Side-chain replacements in a nanobody against a Thermoproteus histidine kinase

The target was a histidine kinase from Thermoproteus, possibly a single domain of it: MKAGAIAKRPAIVVESGTTIEEAARIMAERRIGFLPVVSAGKLIGVISERDIVRAVASGVPPTAPVDEVMSREVVTVNFNDDVEAVWSLMREMDIRHIVVMRGDEIYGVISIRDFLAERIALGRLAQSPS

The starting nanobody, numbered sequentially like the target, was: QVQLVESGGGLVQAGGSLRLSCAVSGRTSGISAMGWFRQAPGKEREFVATIHWSRGVALYADSVKGRFTISRDTAKNMVFLQMNSLKIEDTALYYCAVFVNPGTIGFFNEDSYNYWGQGTQVTVSS

This is the structural model for those sequences.
Amino acid sequence: MKAGAIAKRPAIVVESGTTIEEAARIMAERRIGFLPVVSAGKLIGVISERDIVRAVASGVPPTAPVDEVMSREVVTVNFNDDVEAVWSLMREMDIRHIVVMRGDEIYGVISIRDFLAERIALGRLAQSPS
Amino acid sequence: QVQLVESGGGLVQAGGSLRLSCAVSGRTSGISAMGWFRQAPGKEREFVATIHWSRGVALYADSVKGRFTISRDTAKNMVFLQMNSLKIEDTALYYCAVFVNPGTIGFFNEDSYNYWGQGTQVTVSS
């Protein structure tokens, strides 16, 4: 099974300069905890609920841009990568969300919770219709 | 801006071992990962192993897990590949590659790696 098969699509992204408050609002409205950050169509960072919590705890104002608190080392996988390899990567690197790419396009996002749900489905007969 | 030089290749009998080295010079600030890829005659270049520079976390292709070990020396800007229990199928030109921040990294994807060495030949005979 390929990473593209379990990725949530479309990827909901925000632009560089988006405020922390707006990012939080998008996360709440869309019920997601992770946003890729783009500038001029290029993936430049990622921001998670954890990053926003740290920002608030540190006194970063809600009007500050996500750029101030986002992660700039952006780990990606390809939509054709094998899900077991992606799982190993996320576990070994302690990554809770990962961006799935197709060429230069942001294809989707995988959360570790999506992996657990998919692995339970694959490992249990509940997904084996007869 | 970054130069990579591989060494340690050679001829070895099946079941034997080799240790590859890769030295990085030039503008080495921002190294985020280093890895090894290989290309057998008539085949596409394939991922072998990579190591995250600051964390020291290693990732391996399934075909080499348990036989190959990647390690790094951050003080000397070197990465190593210990290859044990070598098989004829491991015969290839082995390339060292580096990913330098800023950017996105697909650890398994050769297109993510910015700079490449010229390769060192590993030949495994029966």

All structures and binding outcomes were computed, not measured.

The first trial made R55→E/L59→Q in the binder's CDR2. R55 had touched target M93 and hydrogen-bonded to its backbone, while L59 lay against target L89 and E92. The variant was predicted to bind far less strongly than the starting design and was set aside. No reliable pose emerged, perhaps because glutamate cannot donate that bond and glutamine suits a leucine neighbour poorly.

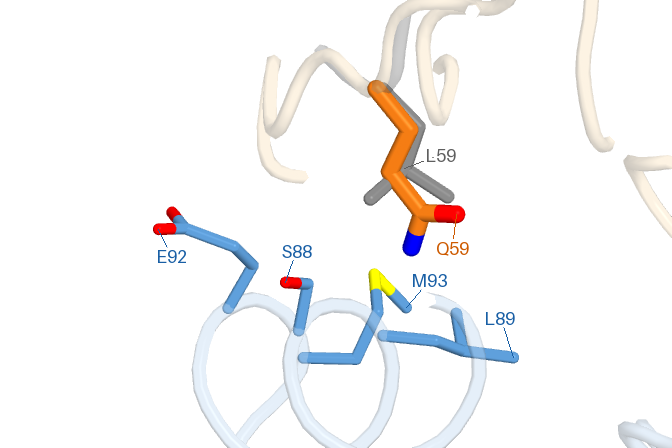
L59→Q laid onto the earlier pose near target S88, L89, E92 and M93, with the old side chain gray, the new orange and the target blue. These views use one predicted model apiece and draw its polar contacts as dashes; the text goes by what most predictions agree on, which may be fewer bonds.

The next trial made V100→A/G106→S in CDR3. V100 had no steady contact, and G106 grazed target T76. In a word, the prediction was better, and both replacements were kept. A100 stayed clear, while S106 hydrogen-bonded to the target's T76 backbone. That bond plausibly outweighed the loss of one between binder S32 and target E73, though neither replacement was tried alone.

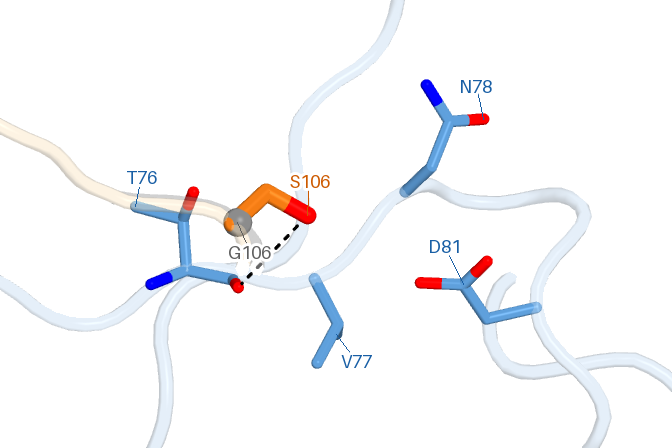
G106→S near target T76, V77, N78 and D81.

In S32→D/F107→M, the CDR1 serine had only brushed target E73, while the CDR3 phenylalanine rested on target V75 and L89. The pair was predicted to be very detrimental relative to the best design so far. The complex could not be placed reliably. Aspartate may have repelled E73, or flexible methionine may have substituted poorly for a flat ring.

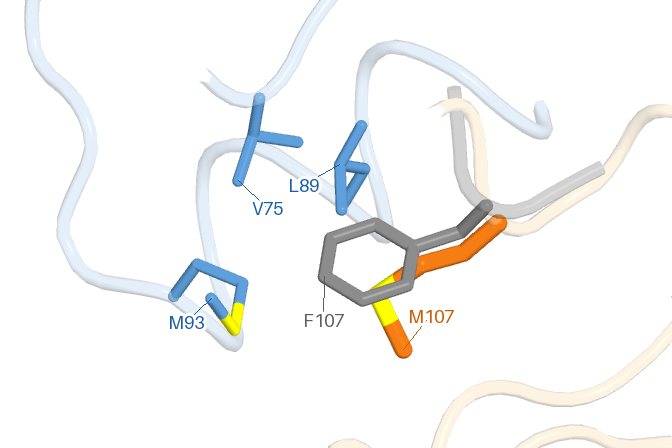
F107→M near target V75, L89 and M93.

V57→R/F108→I altered residues that met target helices, V57 at E92 and M93, and F108 at A85 and L89. The computed outcome was a steep decline, with no dependable pose. A long charged side chain at 57 or a branched one at 108 could have disturbed this largely nonpolar packing.

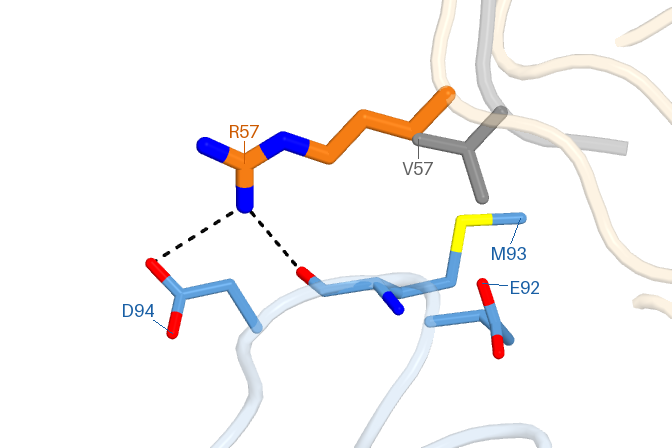
V57→R near target E92, M93 and D94.

R55→A/A58→F changed the arginine bonded to target M93 and a CDR2 alanine that skimmed target E92. This variant was expected to bind far less strongly than the best design so far. Its pose was uncertain, but alanine could not have supplied the arginine's hydrogen bond.

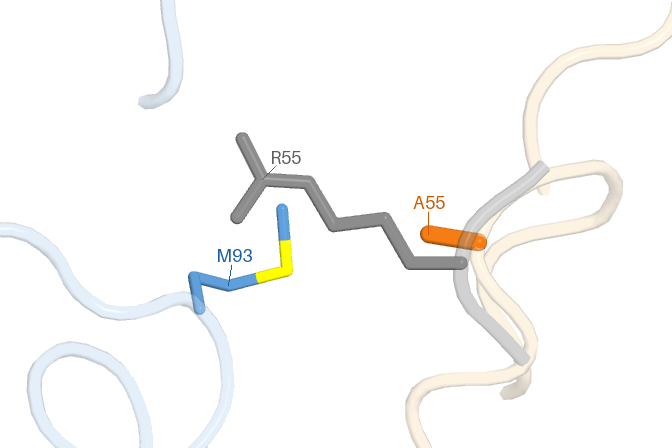
R55→A near target M93.

R55→Q/S106→Y replaced residues that hydrogen-bonded to the target backbone, at M93 and T76 respectively. The prediction was much worse, again without a trustworthy pose. Every replacement of R55 had now accompanied a large loss, suggesting that its reach and charge mattered, although each had a partner that could share the blame.

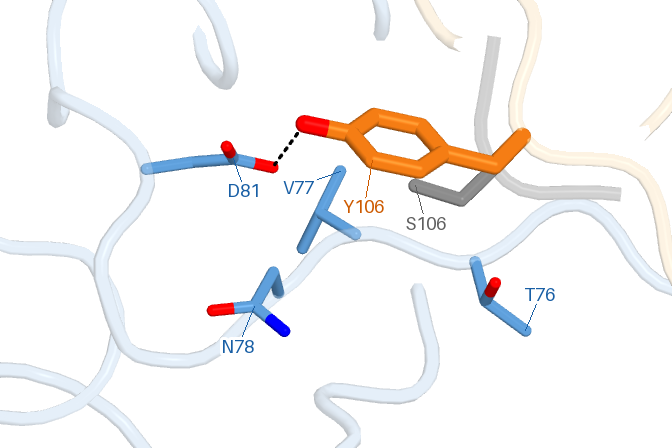
S106→Y near target T76, V77, N78 and D81.

In G103→D/S106→A, the CDR3 glycine had a backbone-to-backbone hydrogen bond with target V74, and the serine bonded to target T76. The pair was predicted to be very detrimental. Both bonds disappeared, and apparently neither a salt bridge from D103 to target K42 nor new packing of binder I105 against target E73 compensated.

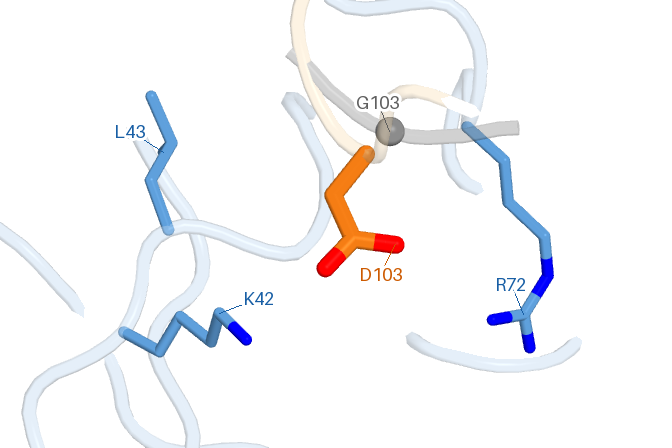
G103→D near target K42, L43 and R72.

V57→L/S106→D changed the valine beside target E92 and M93 and the serine bonded to target T76. The computed outcome was an improvement, and this became the best design so far. L57 touched only M93, while D106 lay against T76, close to the like charge of target D81. Binder H52 and R55 lost their packing against M93, but R55 gained a salt bridge to target D94, and binder G103 bonded to the target's R72 backbone. These indirect gains may explain the result better than the replaced side chains do.

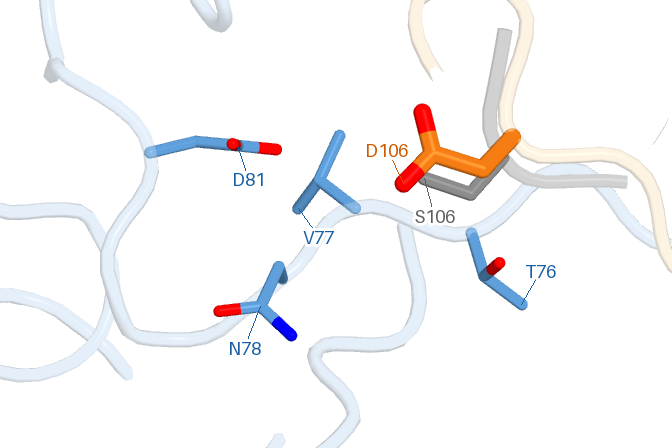
S106→D near target T76, V77, N78 and D81.

L59→V/F108→I changed residues that both touched target L89, with L59 also reaching E92 and F108 reaching A85. The variant was predicted to bind far less strongly, and no credible pose was found. These smaller side chains, branched near the backbone, may have fallen short of the helix.

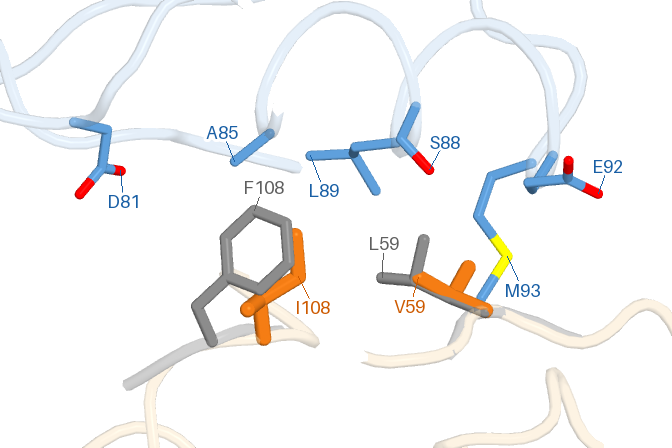
L59→V/F108→I laid onto the earlier pose near target A85, L89 and E92.

L59→M/F107→I revisited the same leucine, along with the ring covering target V75, L89 and M93. The prediction was much worse, with the binder's placement unresolved. Both replacements were hydrophobic, so this surface seemed to require a particular shape as well.

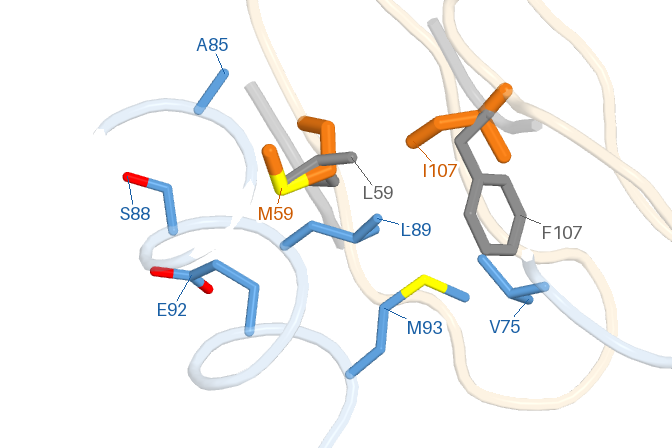
L59→M/F107→I near target V75, L89, E92 and M93.

T104→I/E110→A lay in CDR3, where T104 touched target L43, V74 and T76, and E110 had no steady partner. The pair was predicted to be beneficial and was carried forward. I104 kept the same neighbours, and A110 made no lasting contact. Exchanging a hydroxyl for hydrocarbon probably suited L43 and V74, though removing a negative charge may also have helped.

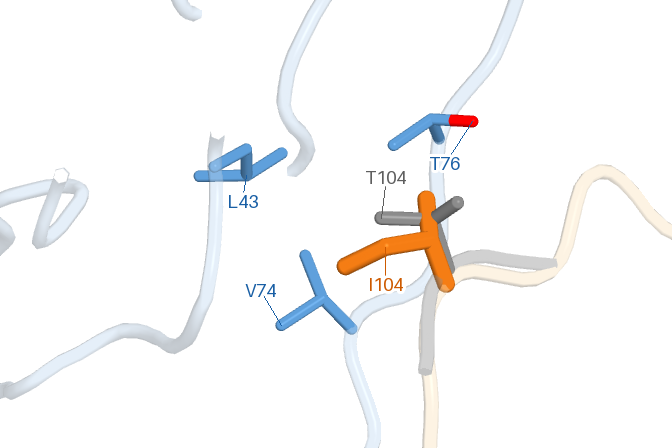
T104→I near target L43, V74 and T76.

L57→I/D106→S changed the leucine on target M93 and the aspartate on target T76. The computed outcome was a decline. I57 touched both E92 and M93, S106 regained its bond to T76, and binder H52 packed against M93 but lost its hydrogen bond to target E73. That loss may have contributed; removing the like charge near target D81 was not enough to prevent the decline.

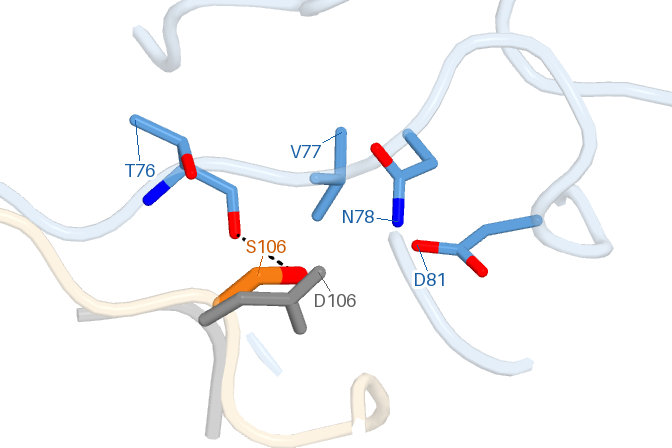
D106→S near target T76, V77, N78 and D81.

L57→I/S112→A paired the same replacement beside target M93 with one at a CDR3 serine lacking steady contacts. The variant was expected to bind less strongly than the best design so far. I57 again added target E92, and A112 stayed clear. Binder H52 gained target M93, I105 shifted from target V75 to E73, and D106 left target T76. As the replacement common to both declines, isoleucine at 57 was the likelier cause.

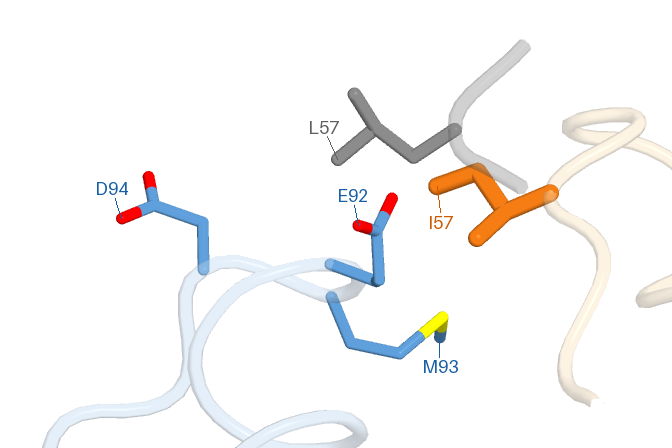
L57→I near target E92, M93 and D94.

G103→N/F107→W changed the glycine bonded to target V74 and the ring on target V75, L89 and M93. The prediction was much worse. Those contacts survived, W107 also reached target I95, and binder L59 and I105 gained neighbours, but binder H52 lost its bond to target E73. The larger ring may have shifted the interface, or the loop may have needed glycine's flexibility.

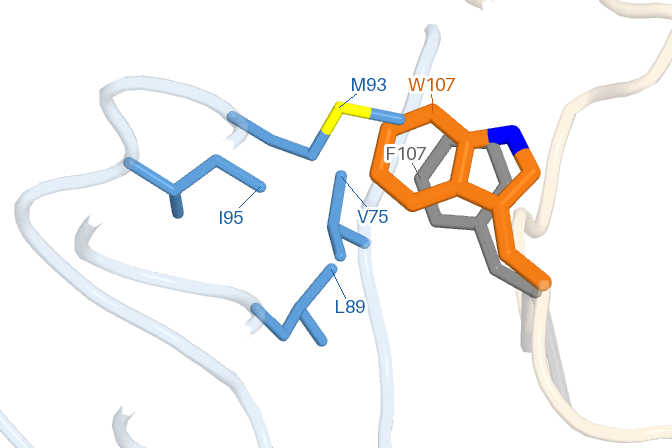
F107→W near target V75, L89, M93 and I95.

A33→I/D106→S combined a CDR1 position without steady contacts and the aspartate on target T76. It was predicted to be very detrimental. I33 just reached target E73 and M93, S106 bonded to T76, and binder S32 bonded to E73, but binder I104 lost target V74. Crowding by I33 was possible, though the contacts did not explain so large a drop.

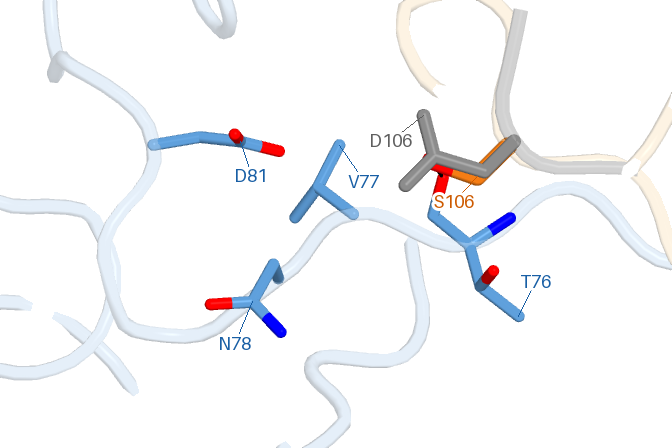
D106→S near target T76, V77, N78 and D81.

In T50→L/F108→Y, the CDR2 threonine had grazed target M93, and the phenylalanine lay on target A85 and L89. The computed outcome was a decline. L50 and binder H52 now packed against M93, while Y108 kept the old contacts and hydrogen-bonded to the A85 backbone. These added contacts left the loss unexplained.

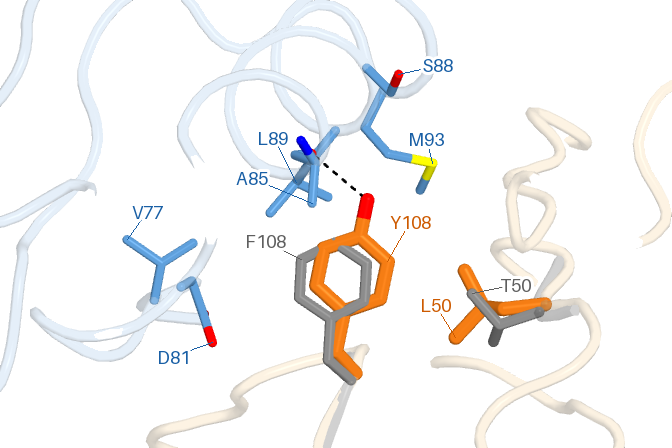
T50→L/F108→Y near target A85, L89 and M93.

S32→Y/I105→Y replaced the serine at the edge of target E73 and the CDR3 isoleucine that touched target V75 and paired with the V74 and T76 backbone. The variant was predicted to bind far less strongly. Y105 kept the pairing, but both tyrosines pressed against E73, which lost its bond to binder H52. The rings may have crowded out the histidine.

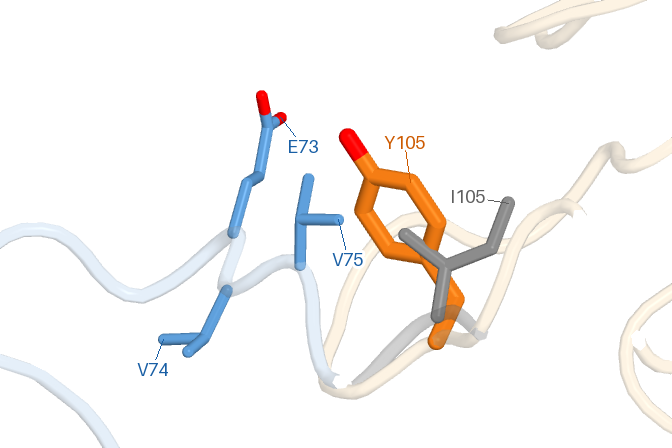
I105→Y near target E73, V74 and V75.

I105→W/F108→Y changed that same isoleucine and the ring on target A85 and L89. The prediction was much worse, and no convincing pose emerged. Since Y108 had been accommodated earlier with a smaller loss, tryptophan's bulk was the stronger suspect.

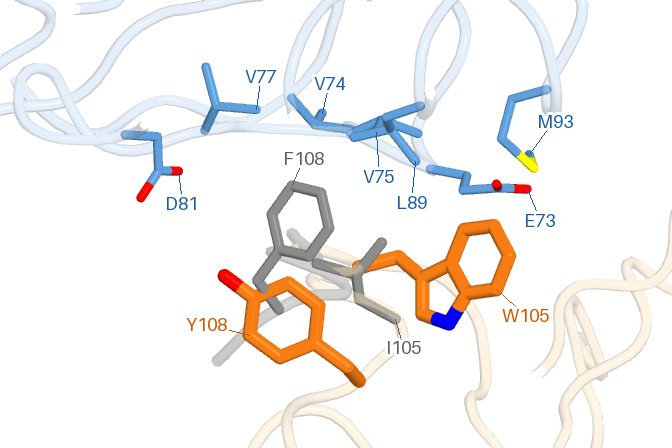
I105→W/F108→Y near target V74, V75 and L89.

The best design overall carried V57→L/V100→A/T104→I/G106→D/E110→A. It had a confidently modelled interface and was predicted to bind far better than the start: QVQLVESGGGLVQAGGSLRLSCAVSGRTSGISAMGWFRQAPGKEREFVATIHWSRGLALYADSVKGRFTISRDTAKNMVFLQMNSLKIEDTALYYCAVFANPGIIDFFNADSYNYWGQGTQVTVSS

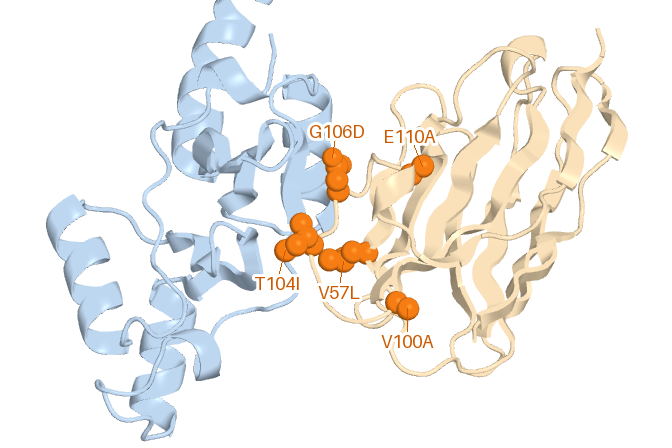
The final complex, with the target pale blue, the binder pale orange and the changed side chains as orange spheres.

For this target, the predictions favored a CDR3 whose backbone paired with target V74 and T76, with glycine at binder 103 and isoleucine at 105. They favored isoleucine at 104 against target L43 and V74, and phenylalanines at 107 and 108 over the nonpolar surface of target V75, A85, L89 and M93. Position 106 accepted serine or aspartate, with aspartate in the best design despite nearby target D81. In CDR2, they favored leucines at 57 and 59 against the target helix, H52 bonded to target E73, and R55 reaching the target's M93 backbone and D94. Framework K65 added a hydrogen bond to target S88.

The predictions argued against replacing R55, L59 or either phenylalanine, placing isoleucine at 57, or adding bulk near target E73. Because replacements always came in pairs, these preferences remain inferences, but additional contacts alone often failed to improve predicted binding.